Q: How can a nanobody cover a largely helical surface where hydrophobic side chains lie among acidic and other polar groups? The target is a DUF4404 domain-containing protein from unclassified Lentisphaerota.

Target: MPSRTIQELSEKIKNARIGKVEKDELVKLISSLKTELEGLSATNKEHAESIANFAEASAHEAVKKEQNPELREISIKGLTTSVEDFEALHPSLVKIVNRISVMLSNIGI

Starting nanobody: EVQLQASGGGFVQPGGSLRLSCAASGYTSSIYFIGWFRQAPGKEREFVSAIFGGSTPITYYADSVKGRFTISRDNSKNTVYLQMNSLRAEDTATYYCAPVQFSFSGYFTSKYDYWGQGTQVTVSS

The predicted pose of the binder on its target:
Amino acid sequence: MPSRTIQELSEKIKNARIGKVEKDELVKLISSLKTELEGLSATNKEHAESIANFAEASAHEAVKKEQNPELREISIKGLTTSVEDFEALHPSLVKIVNRISVMLSNIGI
Amino acid sequence: EVQLQASGGGFVQPGGSLRLSCAASGYTSSIYFIGWFRQAPGKEREFVSAIFGGSTPITYYADSVKGRFTISRDNSKNTVYLQMNSLRAEDTATYYCAPVQFSFSGYFTSKYDYWGQGTQVTVSS
Repeated sequence: MPSRTIQELSEKIKNARIGKVEKDELVKLISSLKTELEGLSATNKEHAESIANFAEASAHEAVKKEQNPELREISIKGLTTSVEDFEALHPSLVKIVNRISVMLSNIGI
Repeated sequence: EVQLQASGGGFVQPGGSLRLSCAASGYTSSIYFIGWFRQAPGKEREFVSAIFGGSTPITYYADSVKGRFTISRDNSKNTVYLQMNSLRAEDTATYYCAPVQFSFSGYFTSKYDYWGQGTQVTVSS
């Protein structure tokens, strides 16, 4: 259910304490992530669910009032490494995930 | 659908070592999100360790095993390993491997309700 998870992530970002420009860009990147995950084949469905899970976990930790820095770091790194094997066939997916990860890394600073 | 088989358990004295194996059949992408769990008699199943990501994998450990256990992966054999050193009586349990997901509470959980047979580790003098 990657598209449901991504939808919930978009709503969490809307409520985050970040600037409007960053919020708007992140919402657009999350929408693009949804599109890319929906375009993956049936044999990649399990992997797409894992990508969505890490995206949601990393966003949840990044926007929490009382963050756990270790869990935020591991979940963001988990997100970026989850797409490493897609570079050859789905470079757009990898690019989108990396941009999301950078933005999420900066929220708690 | 990935099938995971845990093996390598046995009897060992306190302070000893064992290496567990989690062999996957089917699609290889599933070994990129694998964790070890254990259950002692009369206790709830608990998370032990996870390995995830592609060629640059990330590892994570429960506090009770940090510094003693090492998780690793050999993609050419579709196998994840758990090297257990400095074993203690409280490590006695049936060990299971399973695909994992990240929970909102910061814990790793099994992705599926299904569990294989597991492998028994017994640490006793």

A: It must bury nonpolar surface without leaving polar groups unpaired. Every structure and outcome here is computed, not measured. Mutations are always in the binder, and the parent is the best design so far.

Q: What does Ser30Ala/Phe102Tyr do?

A: Ser30 in CDR1 has no stable partner, while Phe102 in CDR3 nestles against target Phe54, Ala57, Leu71, Ile74 and Ser75. Predicted binding is essentially unchanged, so the parent stays. Tyr102 loses most of that packing but hydrogen-bonds to target Glu61, which may compensate.

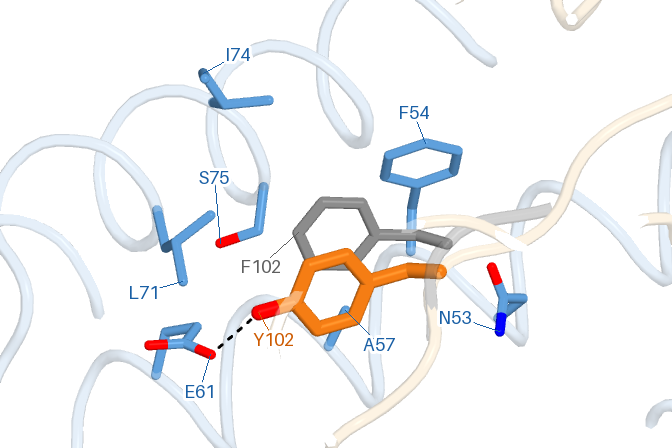
Phe102Tyr near target Phe54 and Glu61, with the old side chain gray, the new orange and target residues blue. Throughout, dashed lines are the polar contacts of just the one model drawn; only those that persist from model to model count as bonds in the text.

Q: And Tyr32Gly/Phe33Tyr/Gly53Gln/Ile58Ser?

A: In CDR1, Tyr32 hydrogen-bonds to target Asp85, and Phe33 covers target Ser50, Phe54 and Ser82. In CDR2, Gly53 grazes target Thr81, and Ile58 rests on target Lys77 and Thr81. The calculation strongly disfavors this mutant and finds no reliable pose. Lost packing may contribute.

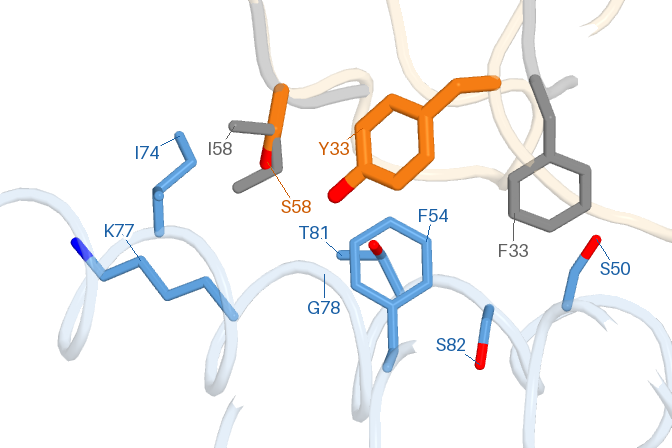
Phe33Tyr/Ile58Ser laid onto the parent's pose, near target Phe54 and Thr81.

Q: What about Ser30Tyr/Tyr32His/Phe33Lys/Phe104Gln?

A: Besides those CDR1 positions, this changes CDR3's Phe104, which lies against target Glu56 and His60. It is predicted to diminish binding greatly. No dependable complex emerges; a charge beside target Phe54 could be costly.

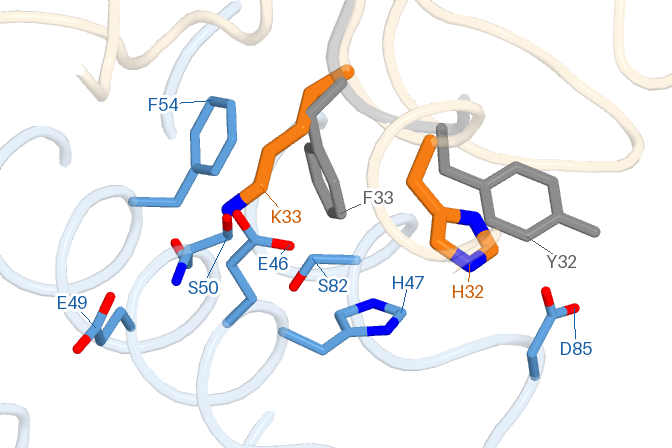
Tyr32His/Phe33Lys laid onto the parent's pose, near target Phe54 and Asp85.

Q: And Tyr32Lys/Phe33Asp/Gly54Ala/Phe104Leu?

A: The same three rings go, along with CDR2's Gly54, whose backbone hydrogen-bonds to target Thr81 and Glu84. The mutant is heavily disfavored by the calculation. Its placement is uncertain, perhaps because so much aromatic surface disappears.

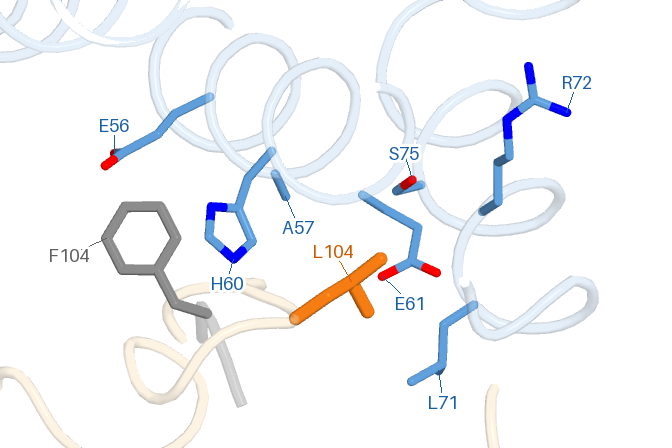
Phe104Leu near target Glu56 and His60.

Q: How does Phe52His/Ile58Thr/Gln101Arg/Phe104His fare?

A: CDR2's Phe52 contacts target Phe54, Ile74 and Gly78, CDR3's Gln101 brushes target Asn53, and the other two pack as before. The combination is predicted to boost binding and becomes the parent. His52 hydrogen-bonds to target Ser50 and Ser82, Thr58 to target Thr81, and His104 to target Glu56, while Arg101 remains peripheral. Side chains that both pack and hydrogen-bond probably suit this mixed surface, though no single mutation can be credited.

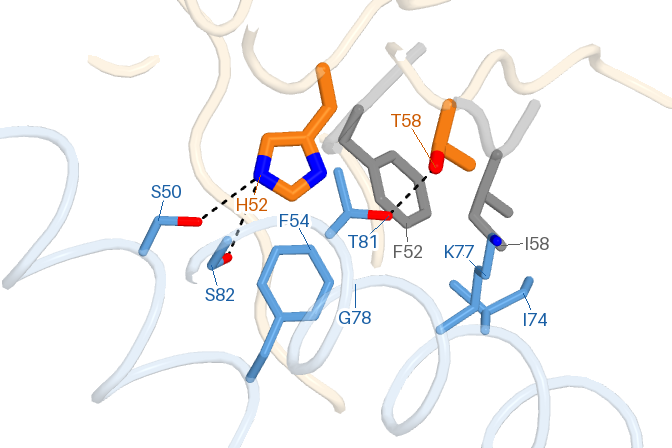
Phe52His/Ile58Thr near target Ser50, Thr81 and Ser82.

Q: What happens with Thr58Asn/Lys111Leu?

A: Thr58 sits against target Lys77 and Thr81, and CDR3's Lys111 forms a salt bridge with target Glu49. Predicted binding diminishes sharply. Asn58 keeps the hydrogen bond but packs less, and leucine cannot pair with a carboxylate, so either loss may matter.

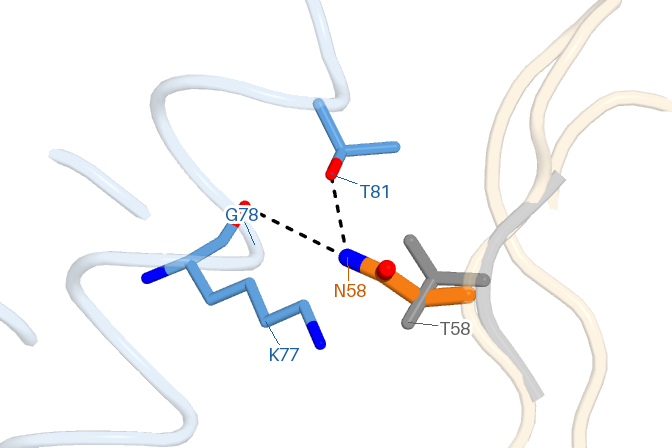
Thr58Asn near target Lys77 and Thr81.

Q: And Ser55Phe/Phe102His?

A: CDR2's Ser55 hydrogen-bonds to target Asp85, and Phe102 occupies the hydrophobic patch around target Phe54. The calculation strongly disfavors the pair, leaving no trustworthy pose. Removing a hydroxyl near an acid and putting a polar ring on nonpolar surface are both plausible causes.

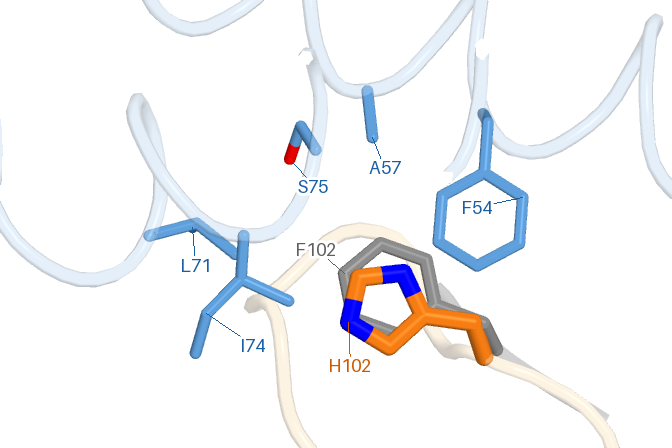
Phe102His laid onto the parent's pose, near target Phe54 and Ile74.

Q: What of Tyr107Leu/Phe108Val in CDR3?

A: Tyr107 hydrogen-bonds to target Asn68 and leans on target Leu71; Phe108 just reaches target Ile74. This mutant is predicted to diminish binding greatly and cannot be placed reliably. The rings may help support the loop.

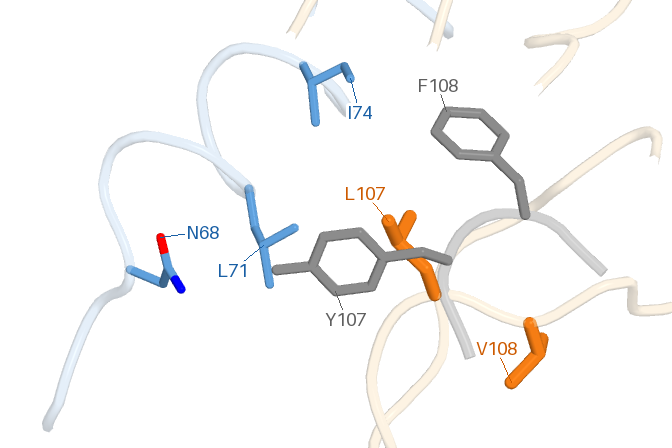
Tyr107Leu/Phe108Val near target Asn68, Leu71 and Ile74.

Q: And Thr56Val/Phe102Leu?

A: CDR2's Thr56 hydrogen-bonds to target Glu84, while Phe102 covers the hydrophobic patch. The calculation disfavors this mutant. Valine lacks the bonding hydroxyl, and Leu102 retains most of the patch but misses target Ile74, probably filling it less well.

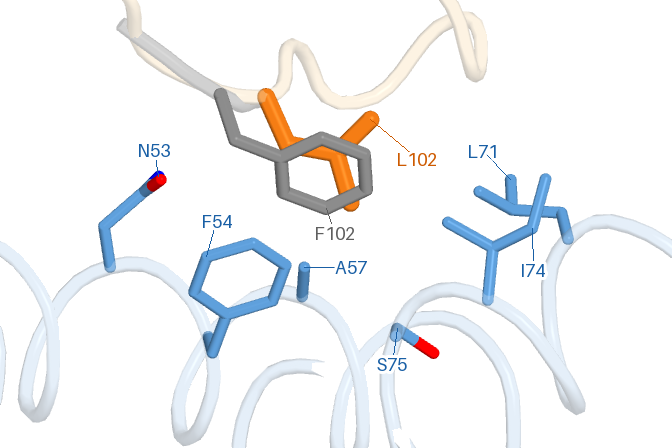
Phe102Leu near target Phe54, Leu71 and Ile74.

Q: What does Gly54Tyr/Ser105Asp do?

A: Binder Gly54 now only skims target Asp85, and CDR3's Ser105 has no consistent partner. Favored by the calculation, this mutant becomes the parent. Tyr54 rests against target His47, Asp105 grazes target Leu71, and binder Tyr32 gains contact with target Ser50. The added packing may help, though neither mutation is isolated.

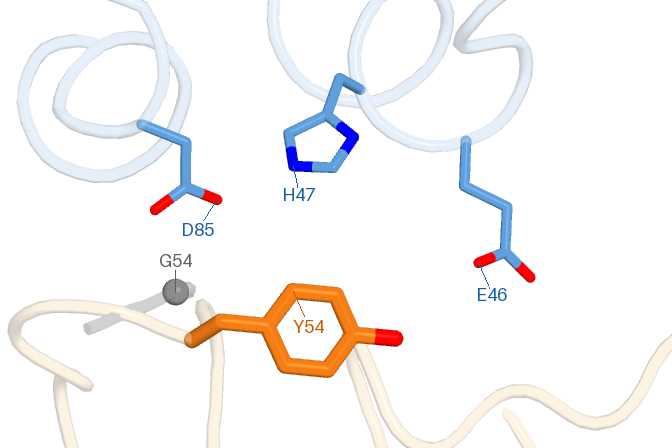
Gly54Tyr near target Glu46, His47 and Asp85.

Q: How about Tyr32Asn/Phe33Tyr/His104Asn/Lys111Asn?

A: Tyr32 lies across target Glu46, His47 and Ser50, and Phe33 meets target Phe54. His104 and Lys111 pair with target Glu56 and Glu49, respectively. Binding is predicted to diminish steeply, with no settled pose. Asparagine may be too short to replace these contacts, and it carries no charge.

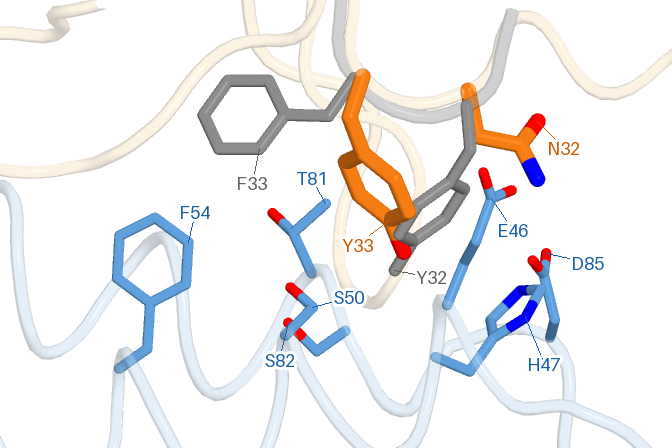
Tyr32Asn/Phe33Tyr laid onto the parent's pose, near target His47, Ser50 and Phe54.

Q: And Ser55Asp/Thr56Gly?

A: Ser55 hydrogen-bonds to target Asp85, and Thr56 lightly contacts target Thr81 and Glu84. The pair is strongly disfavored by the calculation. The hydrogen bond vanishes, and both new residues merely brush target Glu84. The target's acids may repel Asp55, while glycine may loosen the loop.

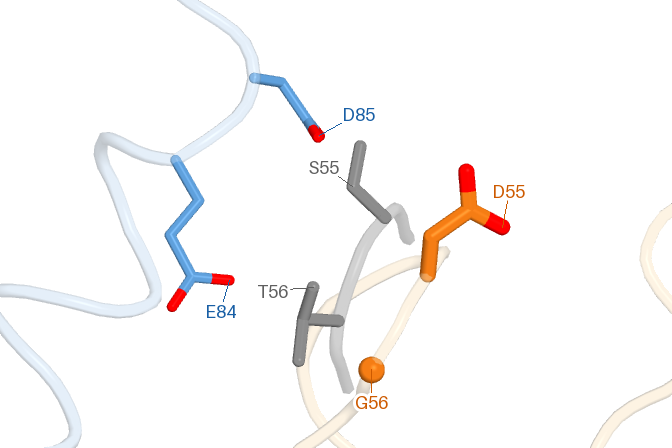
Ser55Asp/Thr56Gly near target Glu84 and Asp85.

Q: What about Ser30Ile/Ser55Ala/Thr56Ser/Phe102Leu?

A: In this parent Ser30 hydrogen-bonds to target Glu46, Ser55 and Thr56 face the target's acidic loop, and Phe102 holds its patch. The mutant is predicted to diminish binding. Both serines' side-chain hydrogen bonds go, and Leu102 again misses target Ile74. These losses apparently outweigh a new salt bridge from binder Lys111 to target Glu46.

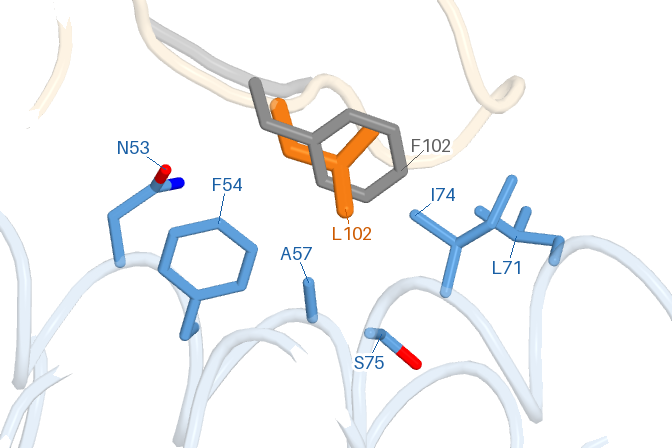
Phe102Leu near target Ala57, Ile74 and Ser75.

Q: And restoring two phenylalanines with His52Phe/His104Phe?

A: His52 hydrogen-bonds to target Ser50 and Ser82, and His104 to target Glu56. The calculation heavily disfavors the reversal. Phe52 still packs broadly, Phe104 keeps only target His60, and neither ring can form those bonds. This suggests that polarity matters at one or both positions.

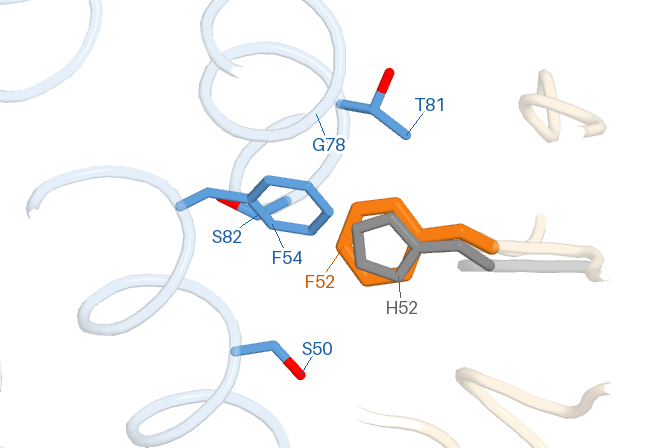
His52Phe near target Ser50, Phe54 and Ser82.

Q: What does Tyr107Ser/Ser110Ala do?

A: Neither CDR3 residue has a lasting target contact in this parent. Predicted binding stays about level, and the parent is retained. The replacements also lack partners, which may explain the tolerance.

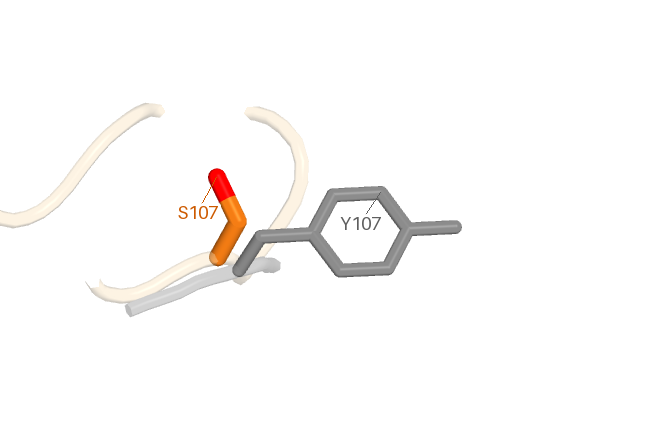
Tyr107Ser, with no target residue close enough to draw.

Q: And Val100Pro/Tyr107Ser?

A: Val100, also in CDR3, likewise has no steady partner. This pair is predicted to boost binding and is carried forward. Neither new residue engages the target, so their contacts offer no explanation. CDR1 contacts shift, however, with binder Ser29 reaching target Asn44 and Phe86. Proline might act by restricting loop shape, but it never appears alone.

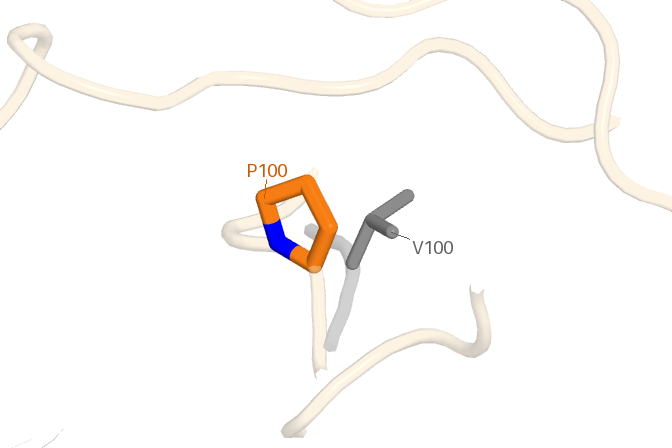
Val100Pro, with no target residue close enough to draw.

Q: Which design is best overall?

A: The one combining Phe52His/Gly54Tyr/Ile58Thr/Val100Pro/Gln101Arg/Phe104His/Ser105Asp/Tyr107Ser. The calculation strongly favors it over the start and models its interface with confidence.

Its sequence: EVQLQASGGGFVQPGGSLRLSCAASGYTSSIYFIGWFRQAPGKEREFVSAIHGYSTPTTYYADSVKGRFTISRDNSKNTVYLQMNSLRAEDTATYYCAPPRFSHDGSFTSKYDYWGQGTQVTVSS

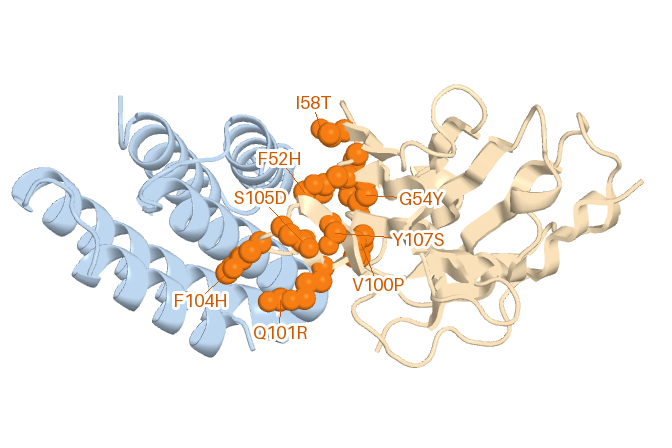
The final complex, with the target pale blue, the binder pale orange and side chains that differ from the start as orange spheres.

Q: What does this target want from a binder?

A: The predictions favor an aromatic center with polar surroundings. Binder Phe33 and Phe102 cover target Phe54. At position 102, tyrosine appears tolerated, whereas mutants containing leucine or histidine fare worse. Histidine is preferred over phenylalanine at binder positions 52 and 104 taken together, although only His104 keeps hydrogen bonding in the final model.

Around that center, the target's acids call for hydrogen-bond donors and positive charge: binder Tyr32 and Ser55 for target Asp85, binder Thr56 for target Glu84, binder Tyr112 for target Glu46, and binder Lys111 for target Glu46 and Glu49. Though drawn from combined mutations, the predictions argue against replacing binder Tyr32 and Phe33 together, removing the charge of Lys111, or placing a carboxylate opposite the target's acidic loop.